Researcher: What is the starting design, and how does it sit on its target?

Modeller: It is a helical minibinder of 86 residues against the N utilization substance protein B homolog (NusB) from Mycoplasmatota. All structures and effects on binding here come from prediction, not laboratory tests.

The target sequence is MNNDSSSKISEKDKRILFLLNKYKARMHIINCIYQSELFNKNLSIQEILENCGENQLNANEIESLKIIEAKYDVFTRIAKKFISEDWEWNRILPLSRAIIIYGEYELLFNDPRVVINEMVNISKIYSPNNDYKFINKVLDLVSKNVIKKNTKDEKEN

The starting design is QKLKKLFRLFLKFIRRLVKKLDKRTIKRLKKAFKNAIKFIRKIFKRFGVDDDDLSPEVFEKILEVIFDPVKSLVKAHMKYEEEQKK

Backbone model:
Amino acid sequence: MNNDSSSKISEKDKRILFLLNKYKARMHIINCIYQSELFNKNLSIQEILENCGENQLNANEIESLKIIEAKYDVFTRIAKKFISEDWEWNRILPLSRAIIIYGEYELLFNDPRVVINEMVNISKIYSPNNDYKFINKVLDLVSKNVIKKNTKDEKEN
Amino acid sequence: QKLKKLFRLFLKFIRRLVKKLDKRTIKRLKKAFKNAIKFIRKIFKRFGVDDDDLSPEVFEKILEVIFDPVKSLVKAHMKYEEEQKK
């Protein structure tokens, strides 16, 4: 009896599918945030689930959106802090705002170099006018200030 | 090649979905598609995969990755434009 299907998908294909699936999951979440920013509303998982129609968010994407919803005002305030004095948050394109907010979320638990590179890649695909440079600057500043909190609790007591 | 056929299908899909969009927005969508293909080709080069040797599973995922975000972004934009007219 020969082996079944275990040799059908090459290891290269598995790695490519993994990367494409991660990109897809990021885009699902970013698109939900984009719609909130486009209509100047806070993110609401309830509205997302009612209005997505056929969009099927998987359990991990829904969990991510719940966390982003809970921290939405915090992420927005953090982003506003690191925007240059000559800019206003509402003058930034809604898609670029969504990429920044999602990037802040992912910075909580992934390597900043990876997160920023992926947000820049997404921005290069979908955002006009070299917004990827702006997104890079904002997320770099956030990573330097957010990651520092993780080290202070180790020292005393 | 297969990725070139996707560009033609993408243009037809966009024109059917968004007949009222201005030329500037259509130009942005064309650029986004080209940049998405460049991103996918970088992945292929990293693993030594030829455009012509795509497995059915990888090809199907590429279709999802390219078309789903564009469809969603366009629908959101059209909904926004409709709301602004009220």

The binder's second helix lies against the target's Ile16, Tyr23, Ile125 and Tyr126. A loop leads into its third helix, which runs along the target from Asp13 to Phe39. The contacts are largely hydrophobic, with a few hydrogen bonds and a salt bridge from binder Glu64 to target Lys24.

Researcher: With that as the parent, is the binder improved by R28E and S55L?

Modeller: It appears not; predicted binding worsens, so the parent stays. Binder position 28 only grazes the target's Pro128 with either charge. In the loop, Ser55 hydrogen-bonds to the target's Asp13, which a leucine side chain cannot do, and Leu55 rests on the target's Lys8 and Ile9 instead. Binder Lys61 also loses its hydrogen bond to target Asn21. These polar losses may matter, but neither substitution is tested alone.

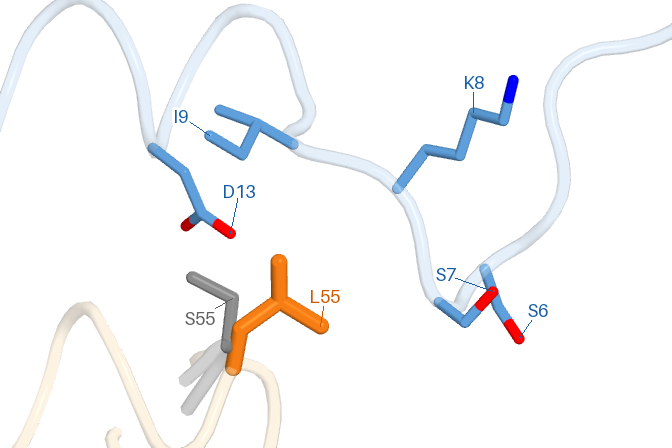
S55L near the target's Lys8, Ile9 and Asp13, with the old side chain gray, the new one orange and target residues blue. Here and below, any dashes link polar atoms that lie close in one sampled model; the text counts only contacts that most of the models share.

Researcher: Does D68S make the binder stickier to the target?

Modeller: No, it is predicted to be about equally sticky, and is not kept. Asp68, in the binder's third helix, only brushes the target's Lys24, and serine makes no lasting contact, so there seems little to lose.

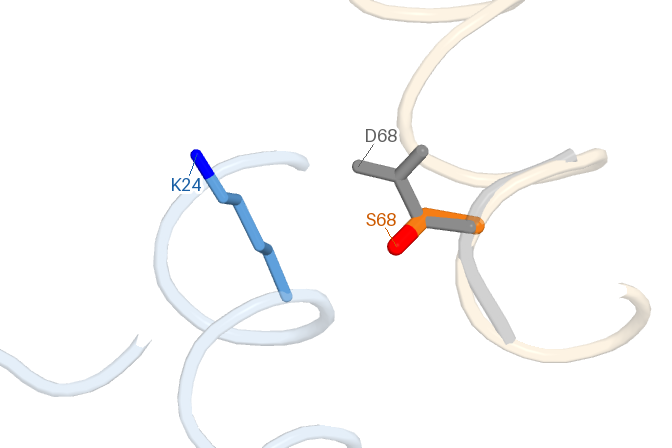
D68S beside the target's Lys24.

Researcher: Is the Y80L variant a weaker or stronger partner?

Modeller: Apparently neither, by prediction, so Tyr80 stays. Near the end of the binder's third helix, it covers the target's Leu38 and Phe39. Leucine holds only Phe39, which suggests that a smaller hydrophobic group suffices at this edge.

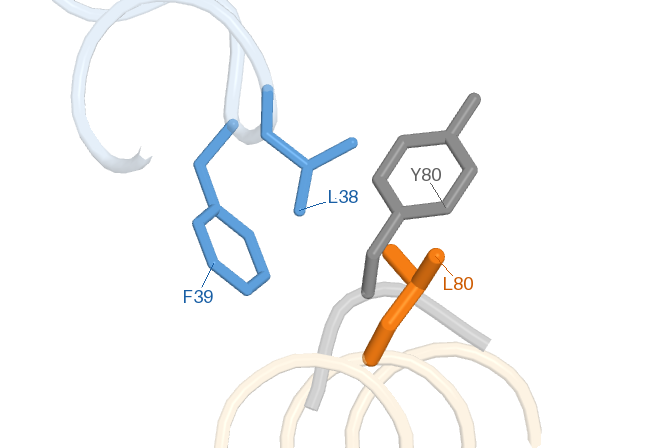
Y80L with the target's Leu38 and Phe39.

Researcher: Are G48A, S72A and E83R together likely to harm binding?

Modeller: No, they are likely neutral in the model, and are set aside. Binder loop position 48 still just skims the target's Lys12, while Ala72 settles against the target's Asn31. Arg83 keeps the contact with target Phe39 but brings a positive charge near target Lys41. Small gains and costs may cancel.

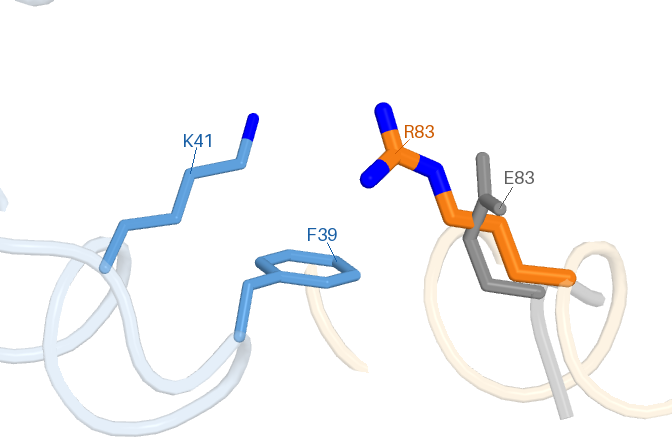
E83R near the target's Phe39 and Lys41.

Researcher: Is the binder improved by E64K with Y80L?

Modeller: It appears not; computed binding worsens and the parent stands. Binder Glu64 pairs with the target's Lys24, whereas lysine carries the same charge as that partner and loses steady contact. Leu80 touches the target's Leu38 and Phe39 here. Since Y80L alone is neutral on this parent, the broken salt bridge is the probable cause.

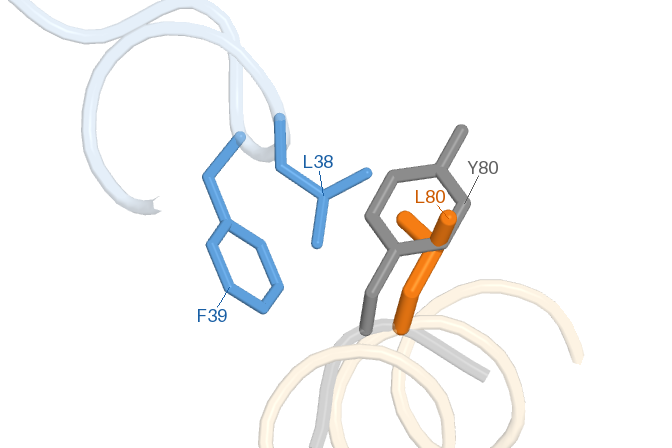
Y80L, one of this round's substitutions, against the target's Leu38 and Phe39.

Researcher: Does K31W make it stickier?

Modeller: Yes, it is predicted to be stickier, and this variant becomes the parent. Lys31, in the binder's second helix, has no stable hold on the target. Tryptophan lies across the target's Tyr126, Ser127 and Pro128, where a helix gives way to a loop. Its broad, rigid ring probably buries surface that the flexible, charged lysine leaves exposed.

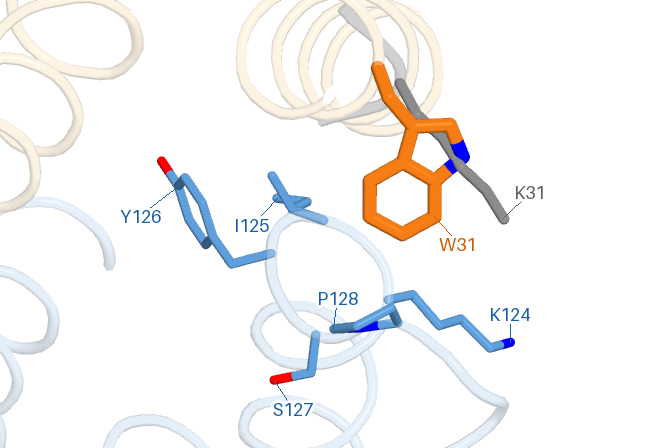
K31W beside the target's Tyr126, Ser127 and Pro128.

Researcher: Is the variant with F39Y and S72M a weaker or stronger partner?

Modeller: Stronger, the prediction suggests, and both carry forward. Binder Tyr39 retains the phenylalanine's contacts with the target's Tyr23, Asn121 and Ile125, and its hydroxyl adds a hydrogen bond to target Glu118. On the third helix, Met72 offers a longer side chain to the target's Asn31, which binder Leu73 now touches too. Either substitution could supply the gain.

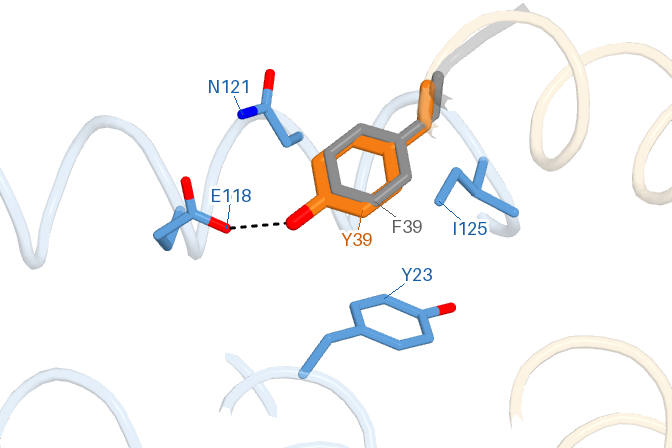
F39Y among the target's Tyr23, Glu118, Asn121 and Ile125.

Researcher: Are R28W and A76I likely to be harmful?

Modeller: No, they are predicted to be beneficial, and both join the parent. Binder Arg28 rests on the target's Pro128, while tryptophan reaches the target's Leu95 and Tyr126 and hydrogen-bonds to the Tyr126 backbone. Binder Ile76 keeps alanine's contacts with target Tyr34 and Gln35 and adds Asn31. Nearby, binder His77 gains a hydrogen bond to Tyr34, and the backbone of binder Pro69 gains one to Asn31. Both larger hydrophobic residues plausibly fill spare room, though their shares cannot be separated.

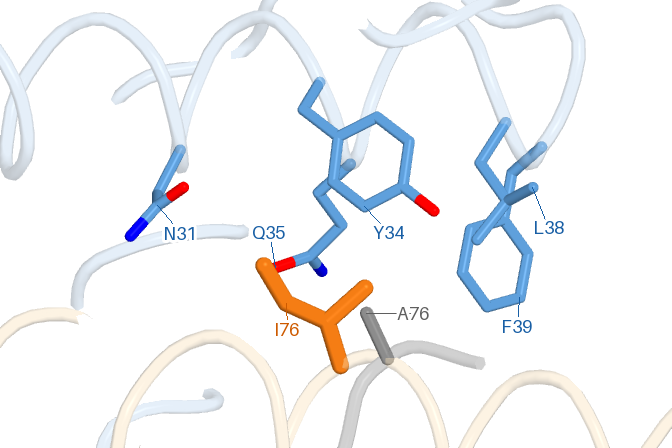
A76I with the target's Asn31, Tyr34 and Gln35.

Researcher: Is the binder improved by F47N and I66L?

Modeller: It appears not; the predicted binding is unchanged, so neither is kept. Phe47, ending the binder's second helix, lies on the target's Arg15, Ile16 and Leu19. Asparagine gives up Leu19 and a backbone hydrogen bond to target Lys12, but forms a hydrogen bond to Arg15, perhaps an even trade. Binder position 66 has no steady contact either way.

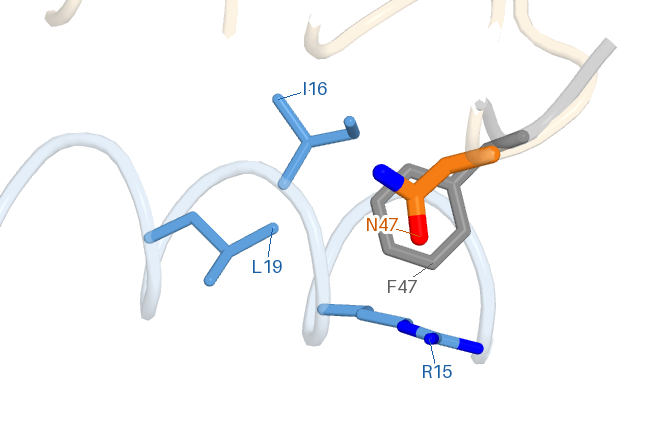
F47N by the target's Arg15, Ile16 and Leu19.

Researcher: Do F47H and Y80F make it stickier?

Modeller: No, about equally sticky in the model, and the parent remains. Binder His47 keeps the target's Arg15 and Ile16 but loses Leu19, and the backbone bond to target Lys12 passes to binder Gly48. Phe80 covers the target's Leu38 and Phe39 just as tyrosine does, so that hydroxyl looks dispensable.

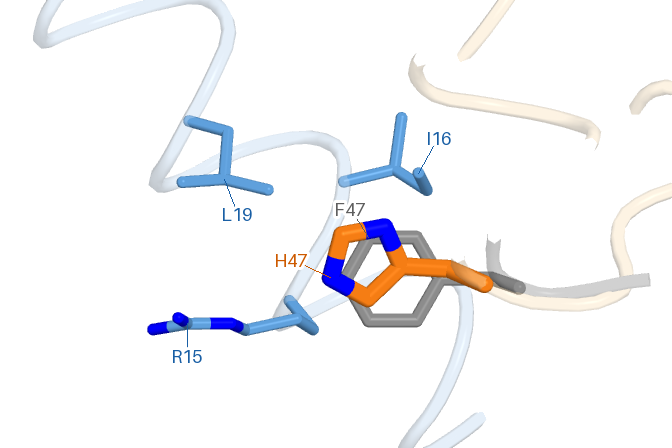
F47H by the target's Arg15, Ile16 and Leu19.

Researcher: Is the variant with K61L, E64D and P69V weaker or stronger?

Modeller: Apparently neither, as computed, so it is not adopted. Binder Leu61 touches the target's Leu17, Leu20 and Asn21, as lysine does, shedding both a hydrogen bond to Asn21 and an unfavorable closeness to target Lys24. Binder Asp64 preserves the salt bridge to Lys24. Val69 stays on target Met27, without the backbone bond to target Asn31. The main packing and the charge pair survive, which may explain the tie.

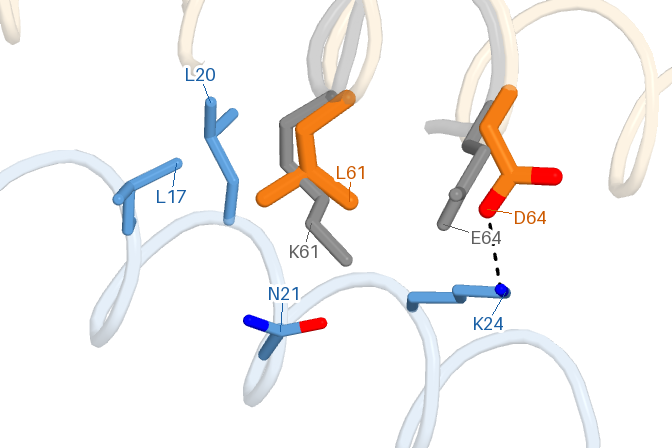
K61L and E64D with the target's Leu17, Leu20, Asn21 and Lys24.

Researcher: Is E64D with D68W likely to be harmful?

Modeller: Yes, likely harmful by prediction, and the pair is dropped. Binder Asp64 again pairs with the target's Lys24, while Trp68 merely grazes the target's Lys24, His28 and Gln56. Because E64D is tolerated in the previous combination, suspicion falls on the tryptophan, which adds bulk without finding a seat. The contacts themselves show no clear cause.

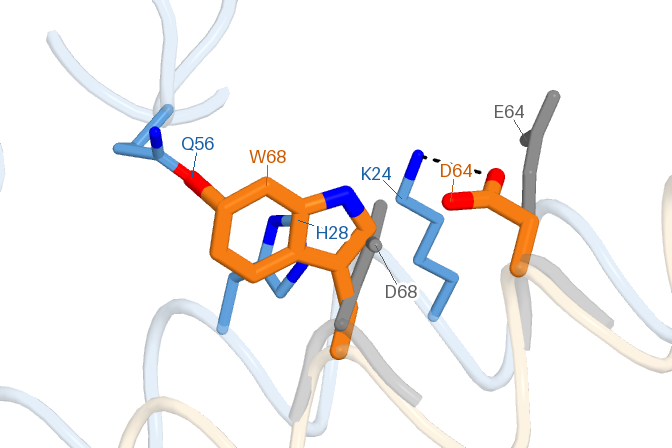
D68W and E64D near the target's Lys24, His28 and Gln56.

Researcher: Is the binder improved by A36M, V65I and D68S?

Modeller: It appears so in the prediction, and they form the new parent. Ala36, in the binder's second helix, scarcely reaches the target's Ile125, but methionine extends into the hydrophobic patch of Tyr23, Ile125 and Tyr126. Binder Ile65 keeps target Leu20 and exchanges Tyr23 for Asn21 and Lys24. Ser68 now touches Lys24 and hydrogen-bonds to target His28. D68S alone is neutral on the starting design, so the added packing may matter more, though that is unproven. The gain comes despite lost hydrogen bonds, including binder Tyr39 to target Glu118 and binder Ser55 to target Asp13, so neither seems essential.

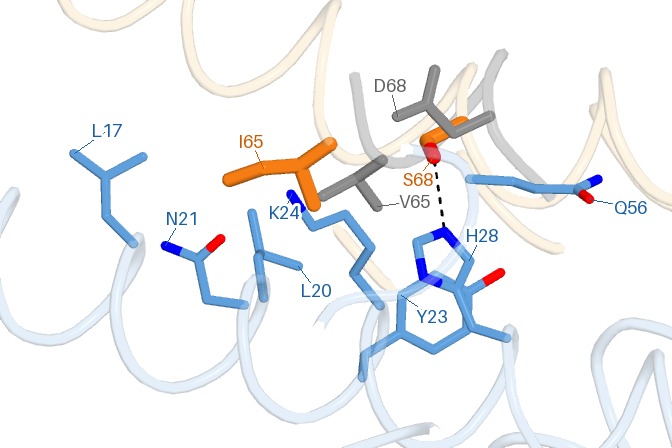
V65I and D68S with the target's Leu20, Asn21, Tyr23, Lys24 and His28.

Researcher: Do W28F and K61R make it stickier?

Modeller: No, the model has it about equally sticky, so both are left out. Binder Phe28 keeps the target's Tyr126 but loses Leu95 and the backbone hydrogen bond. Binder Arg61 keeps target Leu17 and loses Ile9. A ring against Tyr126 may be most of what position 28 contributes.

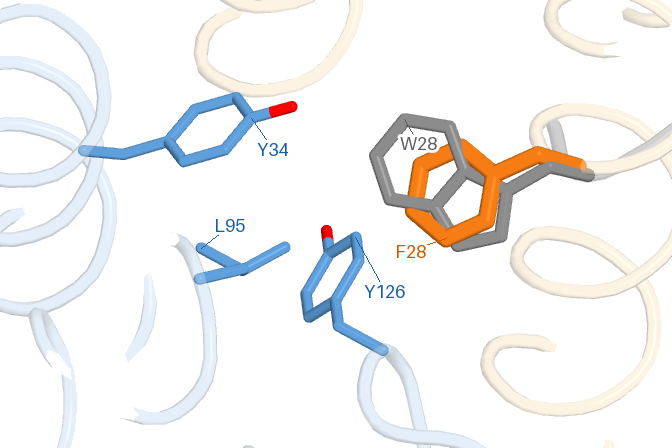
W28F near the target's Leu95 and Tyr126.

Researcher: Is the variant with R8K, M36L and K42R weaker or stronger?

Modeller: Neither, it appears from the prediction, and the parent holds. Binder Leu36 still meets the target's Tyr23 and Ile125, though not Tyr126, which seems enough. The other substitutions preserve charge where little is touched: position 8, in the binder's first helix, makes no steady contact, and position 42 only brushes target Asn121.

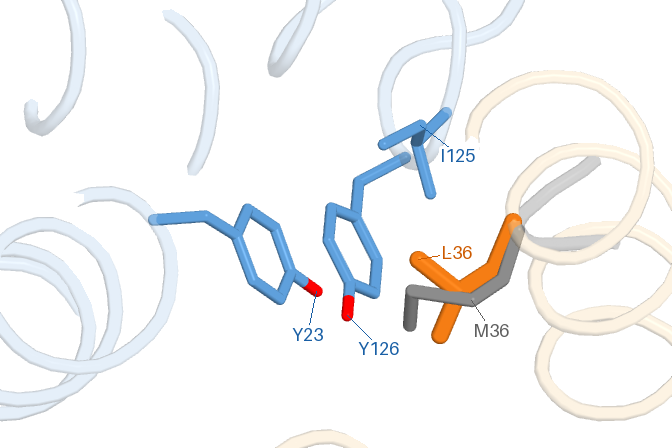
M36L with the target's Tyr23, Ile125 and Tyr126.

Researcher: Is F47Y likely to be harmful?

Modeller: No, it is expected to be neutral, and Phe47 stays. Both rings lie on the target's Arg15 and Ile16, and the added hydroxyl finds no partner. With the asparagine and histidine results, this suggests a tolerant binder position.

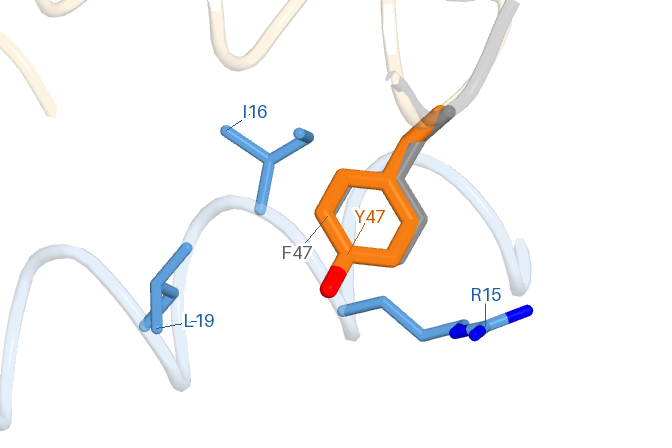
F47Y by the target's Arg15, Ile16 and Leu19.

Researcher: Is the binder improved by V49N, I65L and P69D?

Modeller: It appears not; modelled binding worsens, and they are discarded. Loop residue Val49 sits on the target's Lys12 and Ile16, and asparagine lets go of both. Binder Leu65 trades target Asn21 for Tyr23. Asp69 hydrogen-bonds to the target's Tyr23 and Tyr126, but loses proline's contacts with Lys24, His28 and Asn31. Burying a charge beside target Met27 could cost more than those bonds return, although the lost loop packing could equally be responsible.

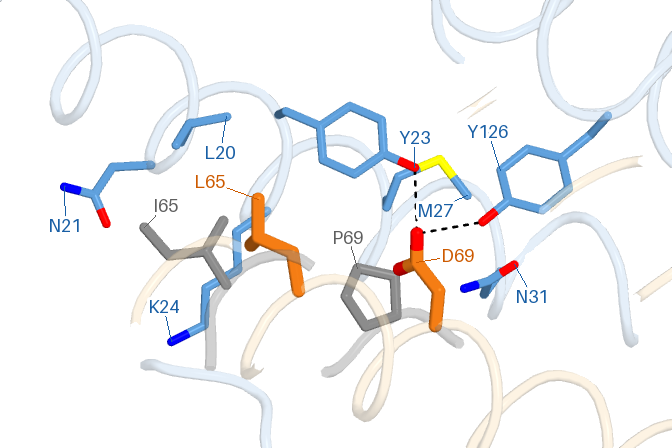
P69D and I65L with the target's Leu20, Tyr23, Lys24, Met27 and Tyr126.

Researcher: Which design comes out best overall?

Modeller: The parent carrying R28W, K31W, A36M, F39Y, V65I, D68S, S72M and A76I. It is predicted to bind far better than the start, with a confidently modelled interface.

Its sequence is QKLKKLFRLFLKFIRRLVKKLDKRTIKWLKWAFKNMIKYIRKIFKRFGVDDDDLSPEVFEKILEIIFSPVKMLVKIHMKYEEEQKK

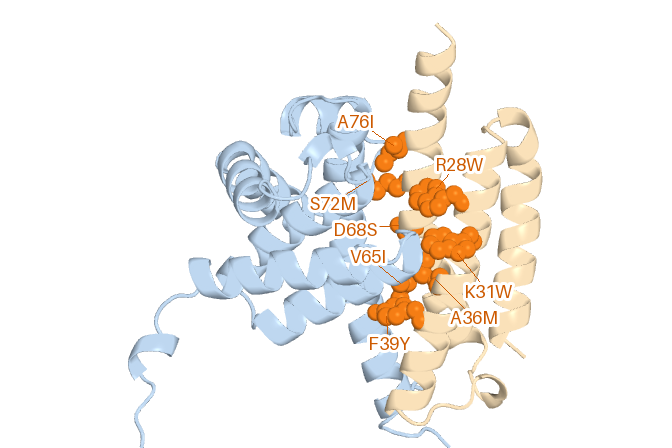
The final complex, with the target pale blue, the binder pale orange and side chains that differ from the start as orange spheres.

Researcher: What does this target want from a binder?

Modeller: The predictions favor broad hydrophobic coverage from two helices. On the binder's second helix, that means aromatic rings at 28 and 31 around the target's Tyr126, with tryptophan at 31 the clearest single gain. Methionine or leucine at 36 and a ring at 39 cover the target's Tyr23 and Ile125. On the third helix, the favored design has isoleucine at 65 against target Leu20, a small serine at 68 by His28, and hydrophobic residues at 72, 73 and 76 around Asn31 and Tyr34. Binder positions 47 and 80 accept several side chains.

The predictions favor keeping an acid at binder position 64 and avoiding lysine there, opposite the target's Lys24. Less certainly, since these come in combinations, they argue against tryptophan at 68, polar replacements for the nonpolar residues at 49 and 69, and glutamate at 28 together with leucine at 55.